The surface covered by this nanobody was a patch of beta strands and adjoining loops on Hfq, an RNA chaperone from Chromobacterium. Small and nonpolar side chains made up much of the patch, with a tyrosine and acidic residues around them. The structures and binding changes described here all came from a computational model judging predicted interfaces, and none was measured.

Target sequence: MQNHTQAGQHRFKGHDAVLARAQDAKKEIALRLMDGTYVSGVIVARDRYTISLRAPSKGVWIYYKSAICGFSVAE

Starting nanobody: QVQLVESGGGSVQAGGSLRLSCAASGQISSFRVVGWFRQAPGKEREGVAALNTKDGKTYYADSVKGRFTVSLDNAKNTVYLQMNSLKPEDTALYYCAATRFDFGEPLRPRAYAYWGQGTQVTVSA

Folding the sequences together gives this model.
Amino acid sequence: MQNHTQAGQHRFKGHDAVLARAQDAKKEIALRLMDGTYVSGVIVARDRYTISLRAPSKGVWIYYKSAICGFSVAE
Amino acid sequence: QVQLVESGGGSVQAGGSLRLSCAASGQISSFRVVGWFRQAPGKEREGVAALNTKDGKTYYADSVKGRFTVSLDNAKNTVYLQMNSLKPEDTALYYCAATRFDFGEPLRPRAYAYWGQGTQVTVSA
């Protein structure tokens, strides 16, 4: 598939489709950060470079995707 | 938003027993791991016991092994901490905590996103 972005058309990549579904379902996710730590919360916003999580004890934090080595969605 | 509420704390003489309860406003089984933590004045919060709700596996700090038992009653939507042979060094504010993820660190506070407000346990010499 040719790599392009056309006016008026955007496609979610596989990982972003998973994040989009988790956000829509208000499911908790966990992020494994590059320093080896974990954070978890519900996605309240995301864009090309960031994921924003709301956690019960931490409020809202914005995480840069470049600092994340992986994520998991709560069952 | 799910809330955790601890109960069952109190004062007891050394050698006595207490049973703590942790009730959740939602289904406790929706969490993967539920843990008990404690914090004595001037000390850091430490893990005491934990239970994985999916496989029933339990974890204990070395200082409480053989004396404390964590258990889950799904019908009552409650996790218990049975504390036997209590010692003055068990005196602390006890917290119930929960997470929807198994990070492999069940006794580390950082693994948990949901916390109760705590119940005081005081053990007199």

Residues are numbered sequentially along each chain, without an antibody numbering scheme. At the start, the binder's CDR3 loop made most of the contacts. Its F101 lay against target E28, I29, A30, S40, S72, V73 and A74, and its F103 against A30 and Y38. Binder R100 formed a salt bridge with target E28 and touched A74, while binder Y114 hydrogen-bonded to E28 and rested on P56. From CDR1 and CDR2, R32 and K54 formed salt bridges with target E75. Each mutant was made from the best design so far, called the parent, and compared with it. All substitutions were in the binder, in CDR3 unless noted.

Judged against the starting design, E105Q/A111Y/A113G conferred improved predicted binding. A111 had made no lasting contact, whereas the larger Y111 reached target Y38, plausibly adding buried aromatic surface. Position 105 stayed clear of the target, and G113 kept only faint contact with P56 and S57. The tyrosine offered the most visible explanation, though it was not tested alone. This mutant became the parent.

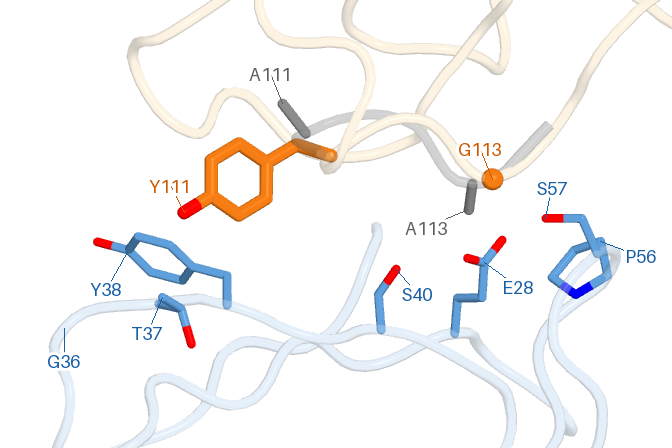
A113G and A111Y near target E28, Y38, S40 and P56, with old side chains in gray, new ones in orange and target residues in blue. Only one of the repeated predictions is pictured each time, with dashes for its possible hydrogen bonds; only those that persist from model to model count as bonds in the text.

The K54N/Y114N mutant fell far short of the parent in modelled binding. K54, in CDR2, had paired with target E75, and Y114 had engaged E28 and P56. Asparagine has neither lysine's charge nor tyrosine's reach and ring, so either loss could have mattered. The model could not place this mutant reliably, and the parent was kept.

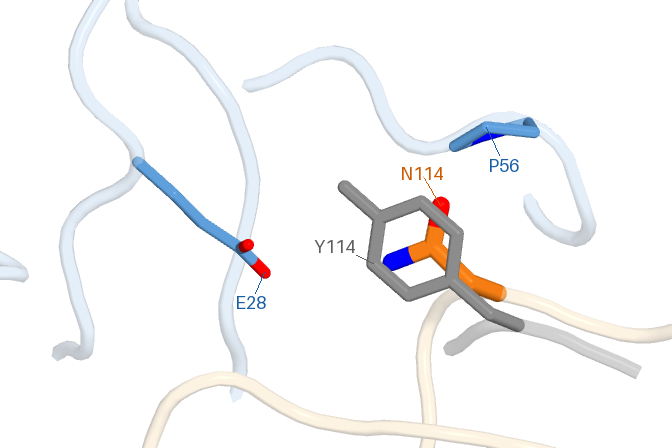
Y114N beside target E28 and P56.

The short version for D102G/R108N/R110L was that binding was likely much worse. Of the original residues, only R110 had steadily touched the target, at T37, and no dependable complex emerged for the mutant. The contacts did little to explain so large a drop. Removing three charges and adding a flexible glycine may have altered the loop's shape.

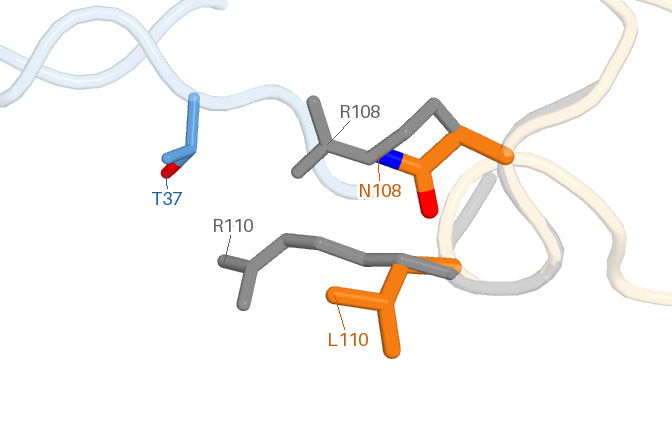
R110L and R108N near target T37, overlaid on the parent's pose.

The affinity prediction for F101W/F103N/Y112A was a steep decline from the parent. F101 and F103 had covered the surface around target A30, while Y112 had no persistent contact. Tryptophan added bulk at one ring position and asparagine removed the ring at the other, which may have spoiled the fit. The mutant's placement was too uncertain to tell.

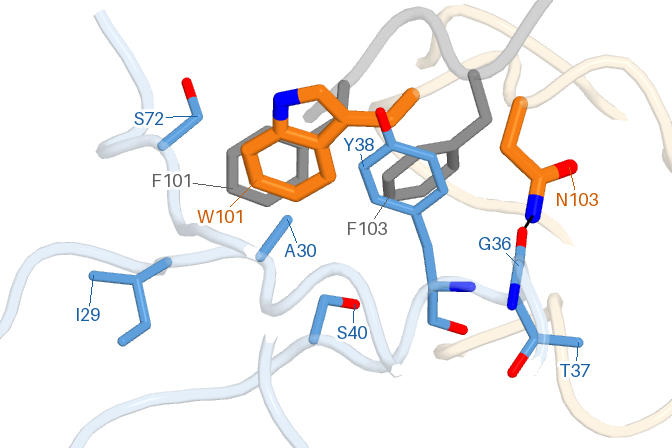
F101W and F103N near target I29, A30, Y38 and S72.

For F101Y/Y114Q, the model expected binding to fall sharply, and it found no convincing arrangement of the two proteins. Tyrosine added only a hydroxyl to F101, but a hydroxyl can be costly to bury among residues such as target I29 and A30. Glutamine also removed the ring that had rested on target P56, so the blame could not be assigned.

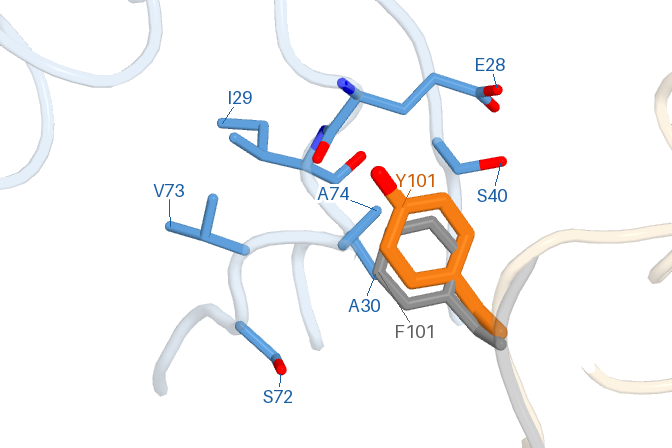
F101Y among target I29, A30, S72 and A74, superimposed on the parent's pose.

Swapping in F101E/R110K left the nanobody a far weaker predicted binder, with no well-defined position on Hfq. Lysine preserved the charge of R110, which had touched target T37. Glutamate was the harsher change, putting a negative charge where a hydrophobic ring had lain next to the target's own acidic E28. Repulsion and lost nonpolar contact were both plausible causes.

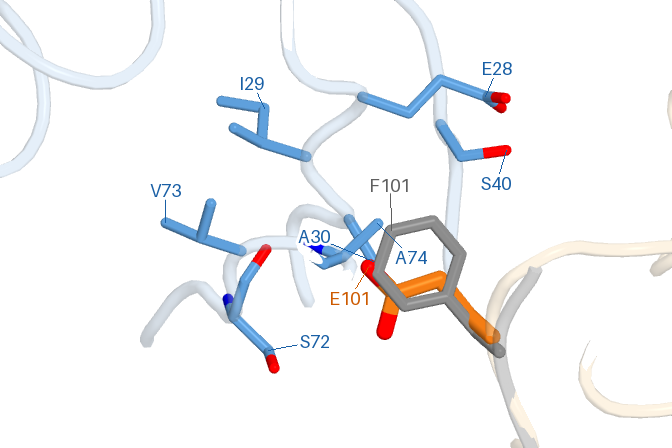
F101E near target E28, I29 and A30, shown in the parent's pose.

Relative to the parent, R100H/Y114F conferred greatly improved predicted binding. H100 traded the salt bridge with target E28 for hydrogen bonds, one involving backbone, and stayed against A74. F114, lacking the hydroxyl, gave up its hydrogen bond to E28 and lay against E28 and V42 instead of P56.

The whole binder also shifted. Its T99 now hydrogen-bonded to target E28, its framework residue R45 bonded to the backbone of P56, and its R110 paired backbone to backbone with S40, which F101 no longer touched. Backbone pairing fixes two chains in a specific register, so the gain may have come from this new seating as much as from either side chain. Both substitutions were carried forward.

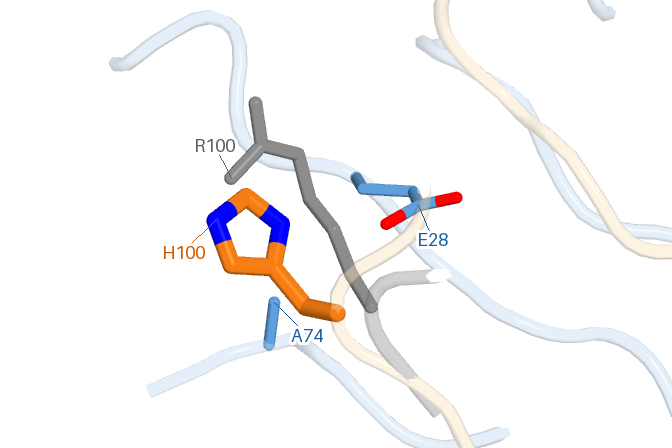
R100H beside target E28 and A74.

The R110L/Y111A mutant outperformed its parent in modelled binding. L110 kept the backbone pairing with target S40 and added contact with V39 and P56, nonpolar neighbors well suited to leucine. A111 lost the ring's contact with target Y38 but kept a backbone hydrogen bond to S40, and binder R108 gained a bond to the backbone of Y38. R110L had earlier been part of a losing mutant, with different partners and before the shift, so its value probably depended on context. This mutant became the parent.

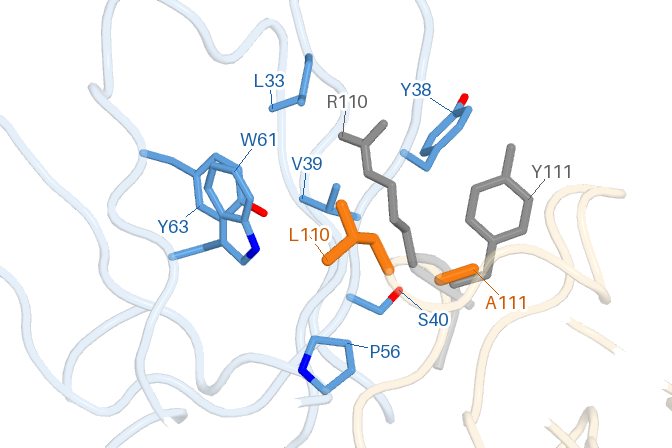
R110L and Y111A near target Y38, V39, S40 and P56.

In brief, F101W/G113N likely meant much worse binding. F101 had fitted against target I29, A30 and their neighbors, and G113 had made a backbone hydrogen bond to E28. Both replacements were larger, and glycine can adopt backbone angles that most residues resist. Crowding or strain was a reasonable guess, as the model gave no trustworthy structure.

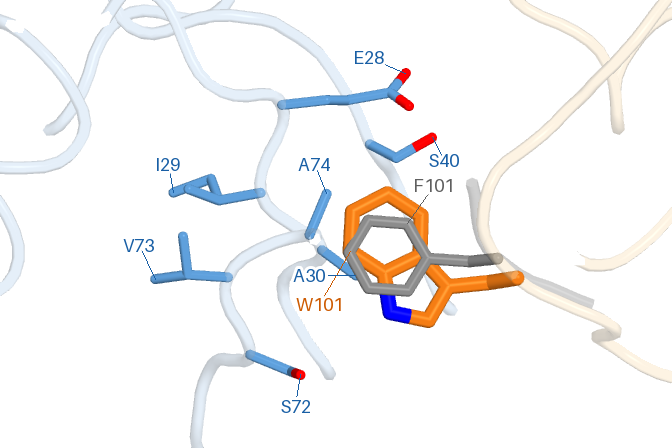
F101W among target E28, I29, A30 and V73.

Predicted affinity for F103I/R108N declined from that of the parent. I103 lost the contacts with target A30 and Y38 and merely grazed S40. The shorter N108 lost arginine's hydrogen bond to the Y38 backbone. New contacts from binder Q105 to target T37 and from binder L110 to target W61 apparently did not compensate. Both substitutions had loosened the hold around Y38, and neither was kept.

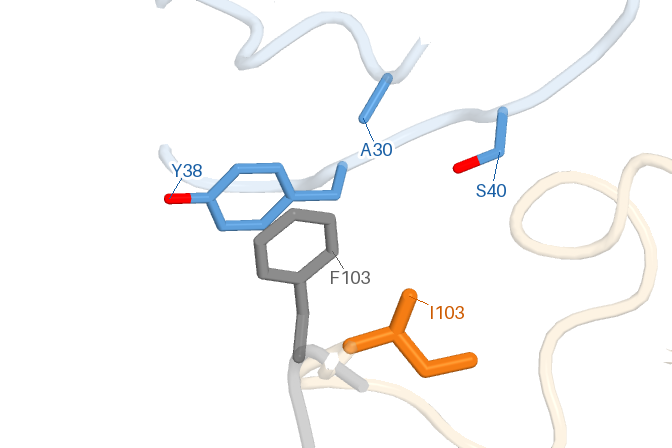
F103I near target A30, Y38 and S40.

With H100R/F101R, the model expected binding to drop steeply and could not settle on a complex. Arginine might seem a natural partner for target E28, but here it replaced both the histidine bonded to E28 and the ring covering I29 and A30. Charge attraction probably could not make up for that lost fit.

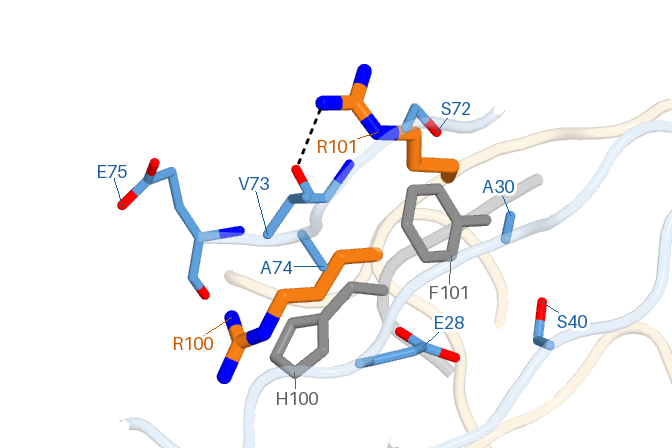
F101R and H100R near target E28, A30, A74 and E75.

Introducing L110F/G113L produced a much weaker binder in the prediction, with no reliable docking. Both original residues had held the target through backbone hydrogen bonds, L110 to S40 and G113 to E28. Such bonds need the chains to lie close, and bulkier side chains may have pushed them apart.

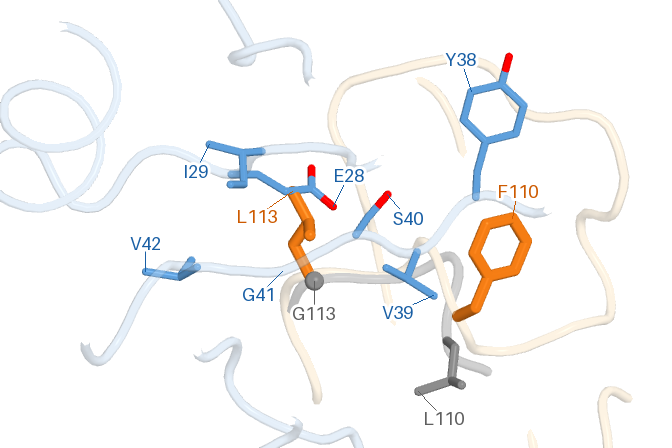
L110F and G113L near target E28, V39, S40 and V42, overlaid on the parent's pose.

Compared with the parent, F103Y/Y112T conferred greatly diminished predicted binding, and its position on the target was unresolved. F103 had rested on target A30 and Y38, while Y112 had only brushed E28 and S40. The contacts did not readily explain this result. The new hydroxyl may have been unwelcome, or Y112 may have supported the loop from within.

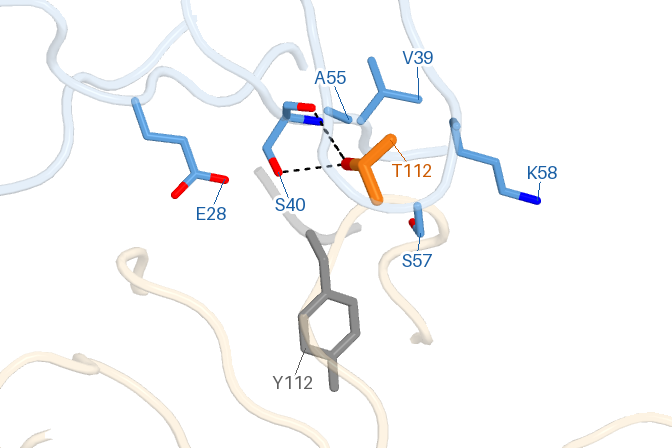
Y112T near target E28, V39, S40 and S57.

The F101L/L110I/G113R mutant badly underperformed the parent in computed binding and yielded no credible complex. Leucine kept position 101 hydrophobic but lacked the flat ring that had spanned target I29, A30 and V73. Isoleucine moved a branch next to the backbone paired with target S40, and arginine put a long chain where glycine had approached E28. Any of these could have disturbed the fit.

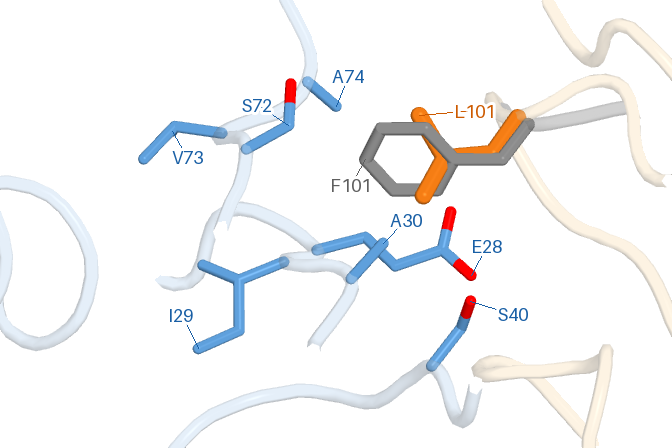
F101L among target I29, A30, S72 and V73, superimposed on the parent's pose.

The summary for H100M/F103A/G113H was likely far poorer binding, with the binder's placement left in doubt. Methionine could not reproduce histidine's side-chain hydrogen bonding to target E28, alanine removed the ring from A30 and Y38, and histidine filled the space beside G113. Several attachment points had changed at once, so their costs could not be separated.

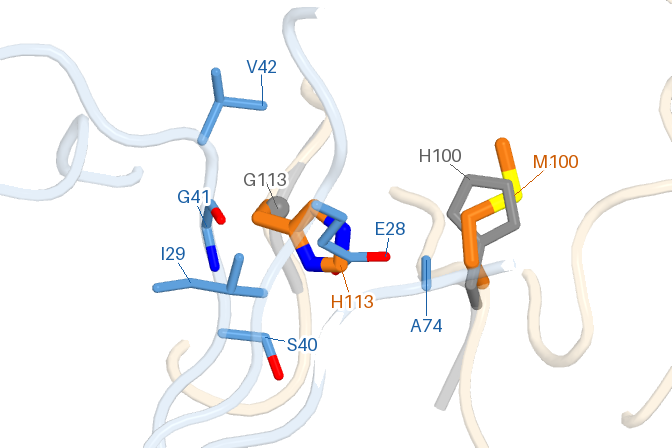
H100M and G113H near target E28, V42 and A74, shown in the parent's pose.

The affinity estimate for F101L/R108V/F114L lay far below the parent's. Leucines replaced the rings lying against target I29 and A30 and against E28 and V42, while valine had no side-chain donor for the Y38 backbone. No dependable structure resulted, but the outcome hinted that hydrophobicity without the matching shape was insufficient.

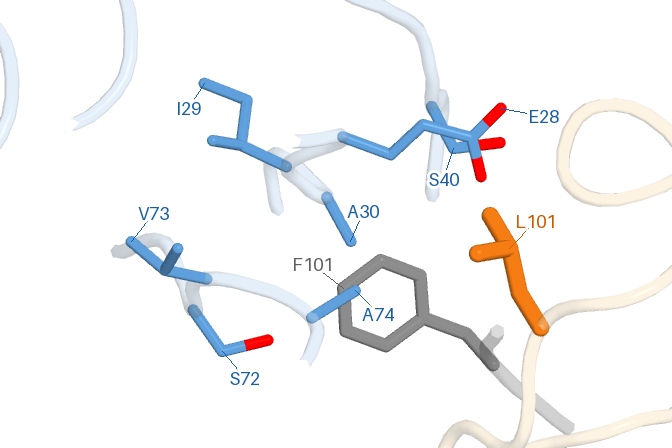
F101L near target E28, I29, A30 and A74.

For T99H/F101M, the model expected a large fall in binding and offered no clear binding mode. The compact T99 had hydrogen-bonded to target E28, and histidine would have presented its donor at a different distance. Flexible methionine may also have covered the surface around A30 less well than a rigid ring.

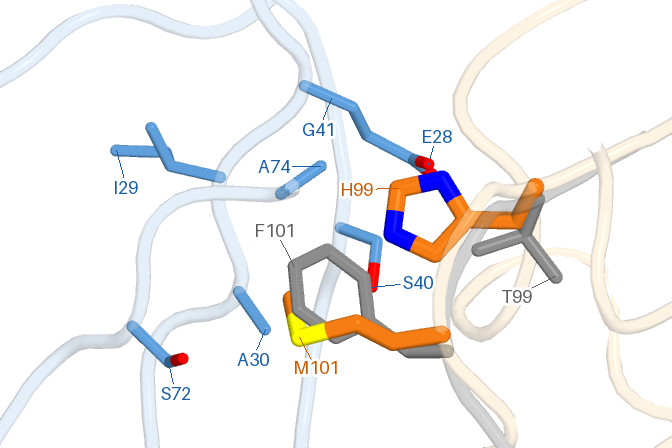
F101M and T99H near target E28, I29, A30 and S40, overlaid on the parent's pose.

Swapping in H100R/F114Y left a far weaker predicted binder that the model could not confidently position. This restored both starting residues, giving up the H100 bonds to target E28 and adding a hydroxyl to the ring beside V42. The reversal supported the value of the H100 and F114 pair, without showing which mattered more.

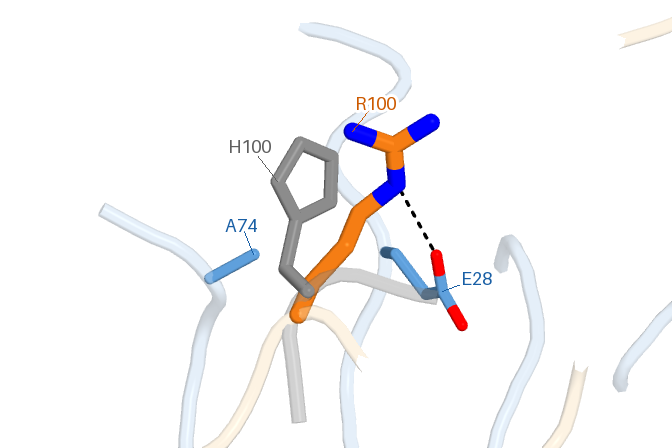
H100R next to target E28 and A74.

Set against the parent, T99Y/L110Y conferred sharply diminished binding in the model, again without a secure placement. Large rings replaced the threonine bonded to target E28 and the leucine nestled against V39 and P56. As with the other enlargements of T99 and L110, lack of room was a plausible cause.

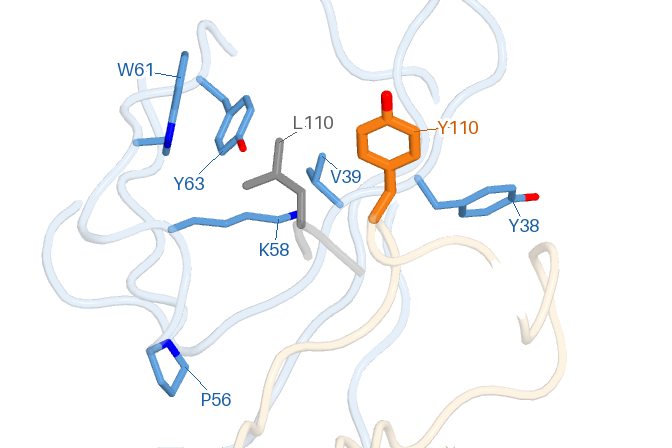
L110Y near target V39, P56, W61 and Y63.

The best design overall was therefore the R110L/Y111A mutant, which carried R100H/E105Q/R110L/A113G/Y114F relative to the start, position 111 having returned to alanine. It was predicted to bind far better than the starting nanobody, although confidence in its interface was only moderate.

Final nanobody: QVQLVESGGGSVQAGGSLRLSCAASGQISSFRVVGWFRQAPGKEREGVAALNTKDGKTYYADSVKGRFTVSLDNAKNTVYLQMNSLKPEDTALYYCAATHFDFGQPLRPLAYGFWGQGTQVTVSA

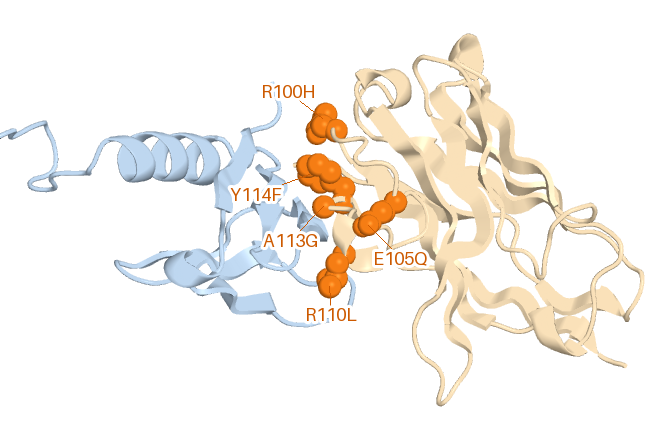
The final complex, with the target in pale blue, the binder in pale orange and side chains that differ from the start as orange spheres.

On this target, the predictions favored a CDR3 that combined backbone hydrogen bonds with closely fitted nonpolar side chains. Phenylalanine suited binder position 101, over target I29, A30, S72, V73 and A74, and position 103, against A30 and Y38. Target E28 was best served by hydrogen bonds from T99, H100 and the G113 backbone, with F114 lying between it and V42. Binder L110 and A111 held target S40 through their backbones, while the leucine side chain covered V39 and P56. Binder P109 and framework W115 also rested on P56, and binder R108 and R45 bonded to the backbones of target Y38 and P56, respectively. The starting salt bridges were absent from the final interface.

The predictions argued against replacing F101 or F103, even conservatively, enlarging T99, L110 or G113, shortening R108, or restoring arginine and tyrosine at 100 and 114. Because every mutant combined substitutions, these preferences remained inferences about a loop whose parts appeared to fit together.